Redesigning a minibinder against the ribosomal protein bS6

The target is small ribosomal subunit protein bS6 from an unclassified member of Candidatus Margulisiibacteriota, and the binder is a minibinder of 83 residues.

Target sequence: MKKYELIVIFHPEMQDEEINKNLEEIQKVIVSKKGEVFGVDKWGIREIATEFDKTNSGFYVLIDFEGDNEILNKLYSSLKVNERVVRYLLTVKVIEKEKVVKASK

Starting binder sequence: MYTITLTDGATFTLSDEEMERFSAAADELDDMDPEEQAEFANDGADYVEAKLEDLEGFSDDQKREILRMAFMIALIMQSEANQ

Every structure and every binding outcome described here was computed by structure prediction; none was measured.

The first variant carried S79L + E80T, both near the end of the binder's third helix. Probably, the pair left the binder binding the target less tightly, so the parent sequence stayed as it was. In the parent, S79 only grazed the target's R87 and E80 only grazed its N56. The variant had no reliably predicted interface, so its new contacts can't be read. One possible reason is that L79 placed a greasy side chain beside a charged arginine.

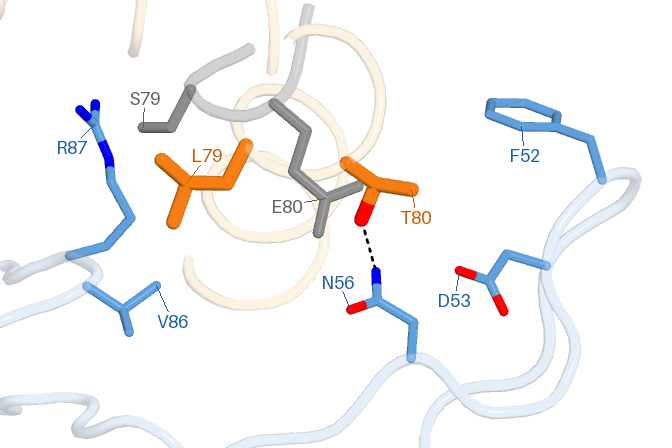
Close-up of S79L + E80T near the target's N56 and R87, with the old side chains gray, the new ones orange and the target's residues blue. Each close-up shows one of several predicted models, with close polar atoms joined by dashes; the description keeps to bonds found in a majority of the models.

Next came M1I + L75E, one mutation in the opening loop and one in helix 3. Binding with M1I + L75E was predicted to worsen, and the parent was kept. M1 had rested on the target's E51, while L75 had packed against R87 and L89. No trustworthy pose emerged to show what replaced those contacts. A charged glutamate probably suited the greasy surface of L89 poorly, though the two mutations were not separated.

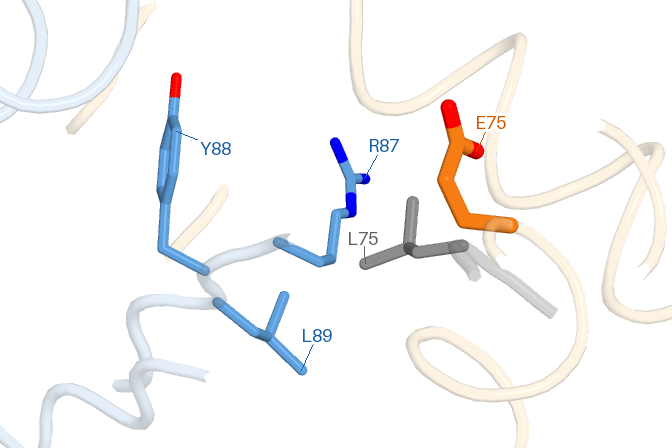
Close-up of L75E beside the target's R87, Y88 and L89.

Introduce R64W + R68F, both on helix 3, and what you got was a predicted decline in binding; neither was carried forward. The binder's R68 had formed a salt bridge with the target's E5 and lain against I7 and L89. R64 sat near K97, a charge of the same sign. The new interface was not predicted with confidence, but the variant had given up both arginines, which may have left E5 without a positive partner.

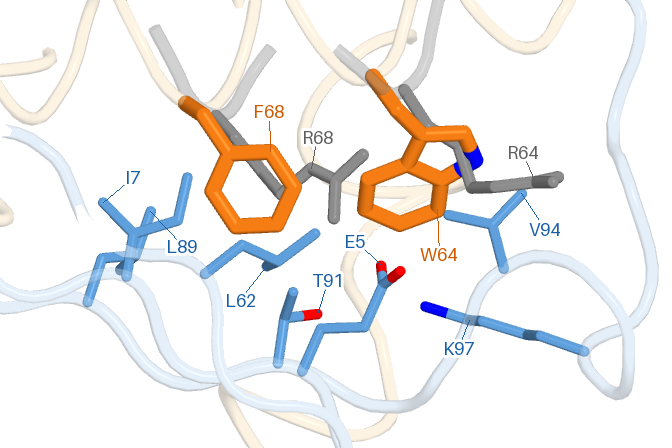
Close-up of R64W + R68F near the target's E5, I7, L89 and K97.

M1E + R64A + E80G touched the opening loop and two helix 3 positions. Probably, this variant left the binder binding the target less tightly, and the parent sequence stood. M1 had packed on E51, R64 had been close to K97, and E80 had made slight contact with N56. The replacement contacts could not be resolved. M1E put one negative charge near another, E51, which may have contributed to the loss.

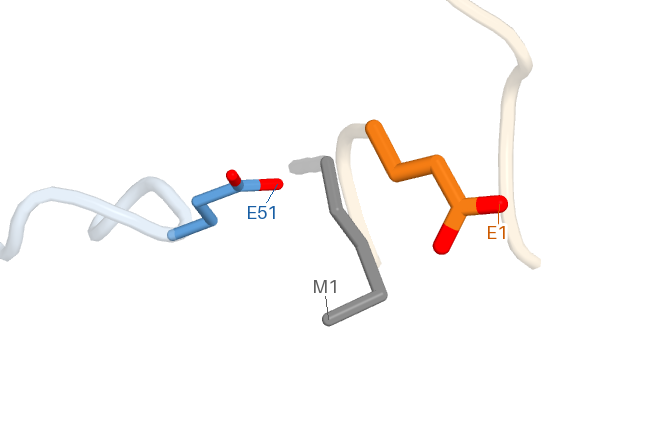
Close-up of M1E facing the target's E51.

R64E + L75A + Q78Y changed three positions along helix 3. Binding with this trio was predicted to worsen, so the parent remained in place. L75 had covered R87 and L89, R64 had sat near K97, and Q78 had no lasting contact with the target. The prediction gave no dependable view of the new side chains. Alanine is much smaller than leucine, so L75A probably covered less of the target's surface.

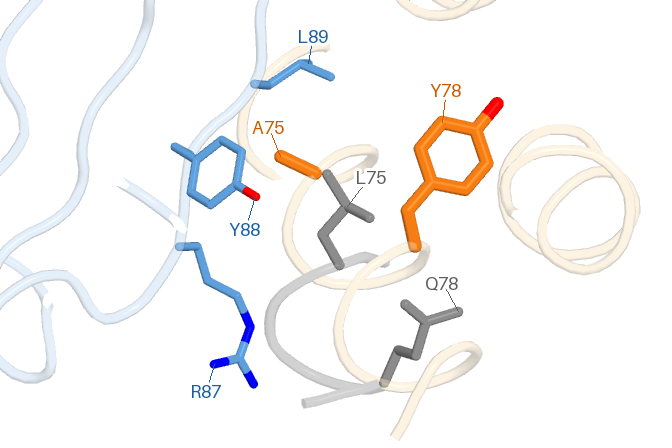
Close-up of L75A + Q78Y near the target's R87, Y88 and L89.

Introduce L6Q + D30Q + M72V and what you got was, by prediction, a decline in binding; the parent was retained. M72, in helix 3, had packed against the target's I9, R87, Y88 and L89. L6, in the first strand, had only brushed R46, and D30, in helix 1, had no steady contact. The variant's interface was too uncertain to read. Valine is smaller than methionine and may have filled the space at position 72 less well.

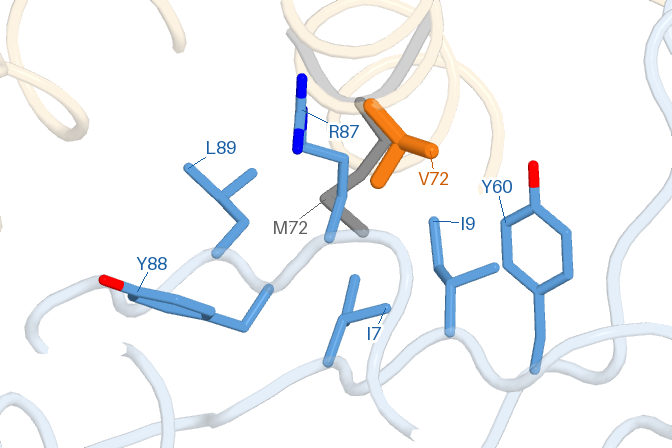
Close-up of M72V among the target's I9, R87, Y88 and L89.

N42D + L75W paired a helix 2 position with one in helix 3. Probably, it left the binder binding the target less tightly, and neither mutation was kept. N42 had packed on the target's V92, and L75 on R87 and L89. The new contacts were not confidently placed. A negative charge at D42 would be a poor match for the greasy V92, and that may be part of the explanation.

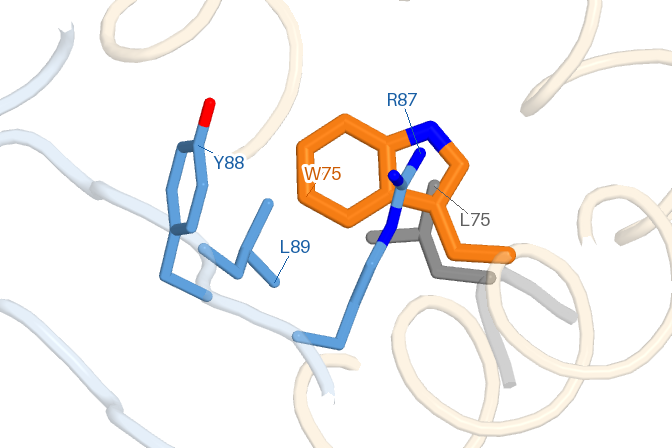
Close-up of L75W near the target's R87, Y88 and L89.

Then came L29M + M72L, in helices 1 and 3. Binding with L29M + M72L was predicted to improve, and the variant became the new parent sequence. Position 29 touched the target's L89 only slightly before and after. At position 72, leucine kept I9, Y88 and L89, gained I7 and gave up R87. L72 probably made a good greasy match to I7, I9 and L89, though the two mutations were never tested apart.

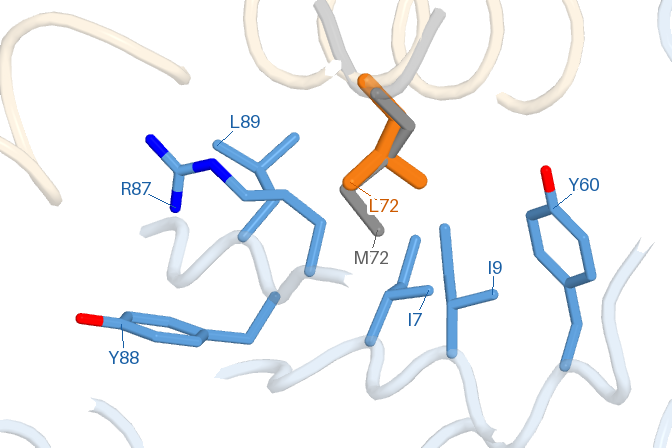
Close-up of M72L among the target's I7, I9, Y88 and L89.

Introduce I73V + L75F, both in helix 3, and what you got was a predicted decline in binding; the parent with L72 was kept. Here the interface could be read, and it looked little changed. V73 still packed on the target's I48, F75 still lay against R87 and L89, and the binder's E80 even gained a salt bridge with K54. The contacts do not explain the loss.

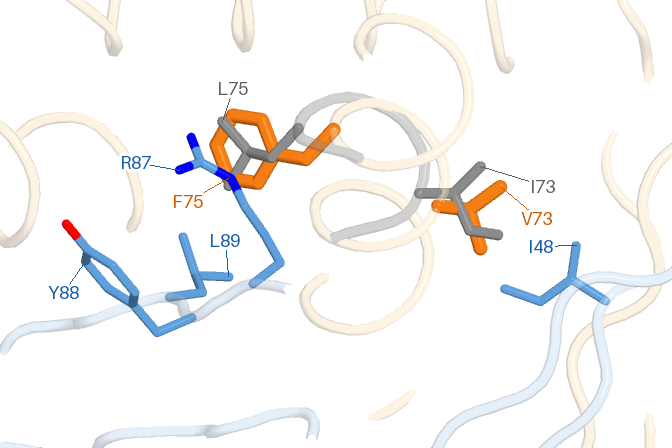
Close-up of I73V + L75F near the target's I48, R87 and L89.

L6M + P34I + E65I + I76L spread across strand 1, helix 2 and helix 3. Probably, it left the binder binding the target less tightly, and the parent was unchanged. P34 had packed against the target's L72, N73 and Y76, and I76 against R87. L6 and E65 had made only slight contact, with R46 and W43. No dependable pose showed the new arrangement, and with four mutations together the cause cannot be assigned.

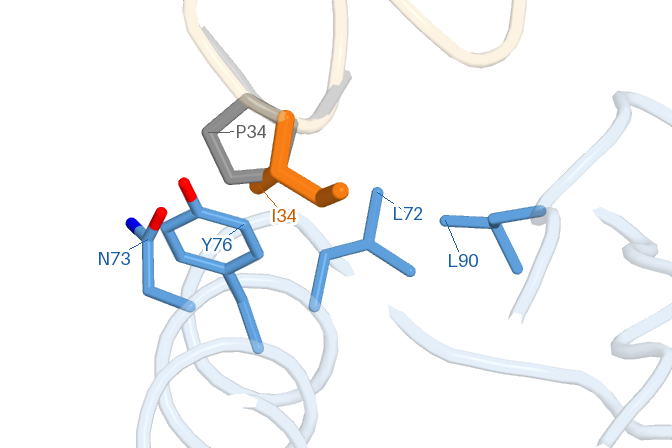
Close-up of P34I near the target's L72, N73 and Y76.

M1G + E35D changed the opening loop and helix 2. Binding with M1G + E35D was predicted to worsen by a large margin, so the parent sequence stayed. M1's backbone had hydrogen-bonded to the target's E51. E35 had formed a salt bridge with K2 and packed on L72. The variant's own contacts were unclear. Aspartate keeps the negative charge but is shorter than glutamate, so it may have reached K2 less well.

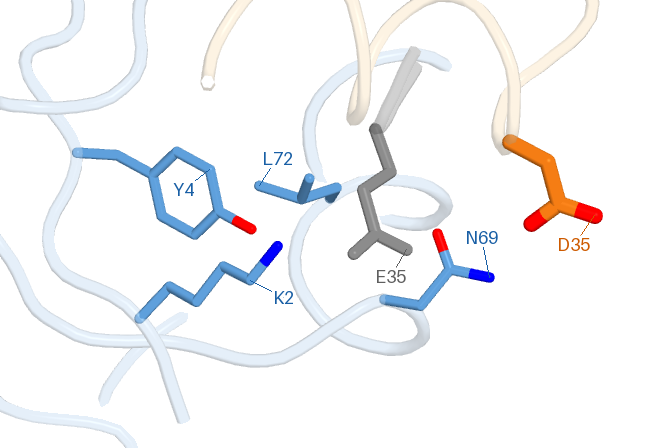
Close-up of E35D, laid onto the earlier design's pose, near the target's K2 and L72.

Introduce A38D + F71E + I73T + E80P and what you got was a large predicted decline in binding; none of the four was carried forward. A38, in helix 2, had packed on the target's Y4, L90 and T91 and paired backbone to backbone with V92. In helix 3, F71 had covered L89, I73 had covered I48, and E80 had grazed N56. The new interface was not reliably modelled. D38 and E71 both brought charge to greasy contacts, a likely source of trouble.

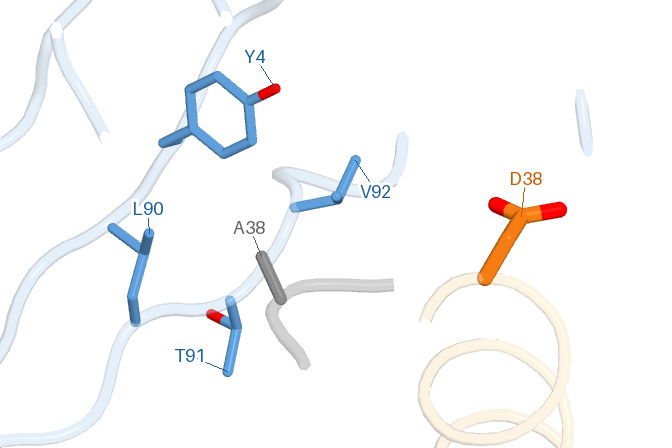
Close-up of A38D, laid onto the earlier design's pose, near the target's Y4, L90, T91 and V92.

T7D + N42H altered a loop and helix 2. Probably, it left the binder binding the target just as tightly, and the parent was retained. T7 had packed on the target's W43 and R46; D7 instead formed a salt bridge with R46. H42 packed on V94, where N42 had only touched V92 and V94 lightly. The binder's E65 also gained a salt bridge with R46. The new charge pairing may have offset the lost packing on W43.

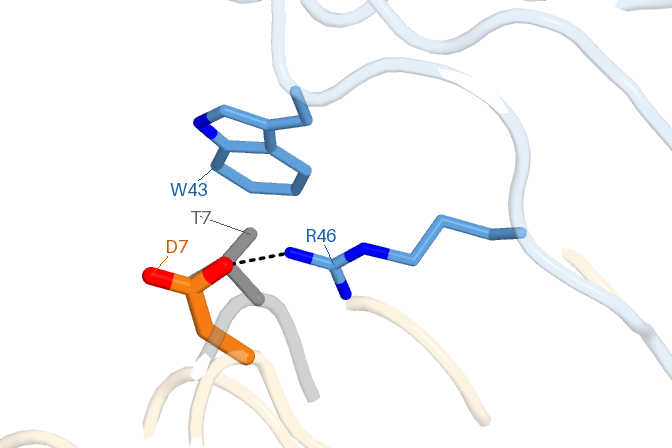
Close-up of T7D near the target's W43 and R46.

I4M + E65Q changed strand 1 and helix 3. Binding with I4M + E65Q was predicted to improve, and both mutations entered the parent sequence. Q65 packed on the target's W43, which E65 had barely reached. M4 made light contact with E47 and I48, where I4 had none. The backbones of T5 and L6 also gained hydrogen bonds to R46. Losing a charge may have helped position 65 settle against the aromatic W43.

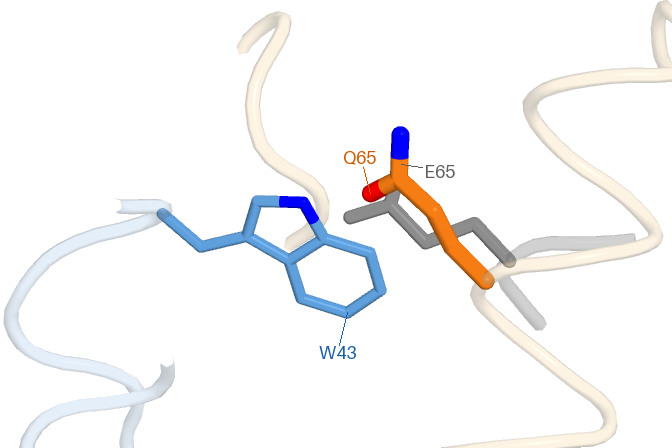
Close-up of E65Q beside the target's W43.

Introduce M1G + D61R + R68I + I73K and what you got was a predicted improvement in binding; all four were carried forward. R61 formed a salt bridge with the target's D41. I68 gave up R68's salt bridge with E5 and packed on I7 and W43, while the binder's R64 took over the pairing with E5. K73 kept its packing on I48 and added a hydrogen bond to N56. G1 made only light contact. The added polar and charged pairings plausibly helped, but no single mutation was isolated.

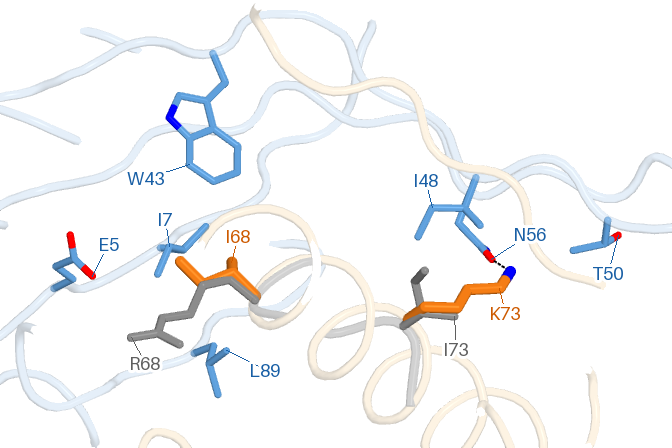
Close-up of R68I + I73K near the target's E5, I7, W43, I48 and N56.

D16R + I68W changed helices 1 and 3. Probably, it left the binder binding the target just as tightly, and the parent kept D16 and I68. R16 packed on the target's F52, where D16 had touched nothing steadily. W68 hydrogen-bonded to E5 and packed on I7, L89 and T91, but left W43. Meanwhile R64 lost hydrogen bonds to T91 and to the backbone of V92. These gains and losses may have roughly cancelled.

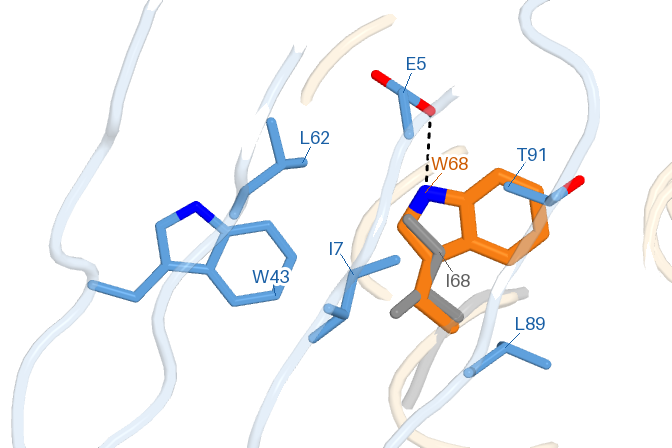
Close-up of I68W near the target's E5, I7, W43, L89 and T91.

T5S + E18M + A45M touched strand 1, helix 1 and helix 2. Binding with this trio was predicted to improve, and it became the parent sequence. S5 kept the hydrogen bond to the target's R46, which comes from the binder's backbone. M18, like E18, had no steady contact. M45 packed on T91, which A45 had not reached. The longer side chain at position 45 may account for some of the gain.

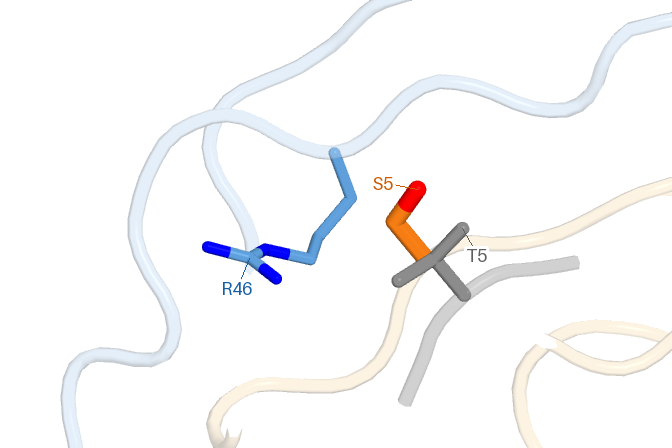
Close-up of T5S near the target's R46.

E56D + R64M + L72V + S79G combined a loop position with three in helix 3. Introduce them and what you got was a predicted decline in binding, so the parent sequence was kept. M64 packed on the target's L62 but lost R64's salt bridge with E5 and its hydrogen bond to the backbone of V92. V72 no longer touched I7, R87 or Y88, and G79 lost a hydrogen bond to R87. Position 56 had no steady contact either way. The lost contacts together probably explain the result.

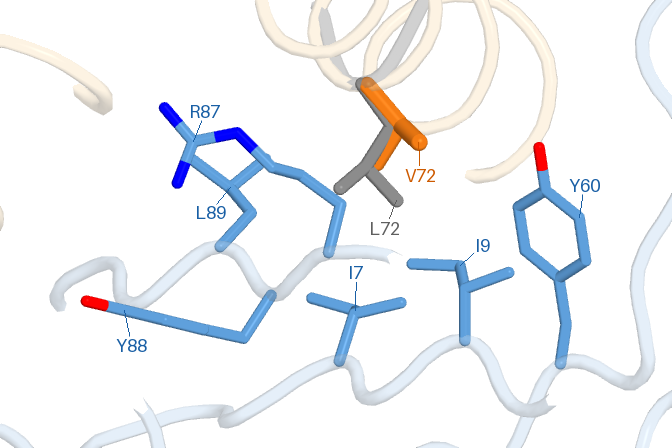
Close-up of L72V among the target's I7, I9, Y60, R87, Y88 and L89.

The overall best was therefore the variant that added T5S + E18M + A45M to the earlier accepted mutations. It was predicted to bind far better than the starting design, through a confidently modelled interface.

Final binder sequence: GYTMSLTDGATFTLSDEMMERFSAAADEMDDMDPEEQAEFANDGMDYVEAKLEDLEGFSDRQKRQILIMAFLKALIMQSEANQ

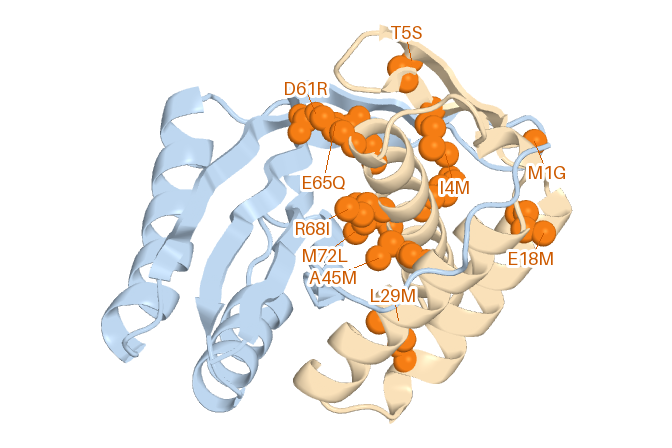
The whole final complex, with the target pale blue, the binder pale orange and the side chains that differ from the start shown as orange spheres.

What this target wants, as far as the predictions go, is a greasy core with charges matched around it. In helix 3, position 72 favored leucine, which packs among the target's I7, I9, Y60 and L89; both variants with valine there fared worse, though always alongside other mutations. Leucine is also the safest choice at position 75, since glutamate, alanine, tryptophan and phenylalanine all appeared in weaker variants. F71 covers L89, and a charge there is best avoided.

Around that core, the predictions favor keeping one arginine for the target's E5. R64 fills that role once position 68 is greasy, and isoleucine or tryptophan at 68 did about equally well in that setting. K73 can reach N56 and D53 while still packing on I48, R61 can pair with D41, and an uncharged glutamine at 65 suits W43.

In helix 2, the predictions favor keeping the small A38 against Y4 and L90, and glutamates at 35 and 39 to pair with K2. The large loss that included E35D makes shortening E35 look risky, but M1G came with it. M45 adds contact with T91. In strand 1, the backbone bonds to R46 tolerated serine at position 5. Most of these lessons come from mutations made together, so each is a reasonable first guess to test singly.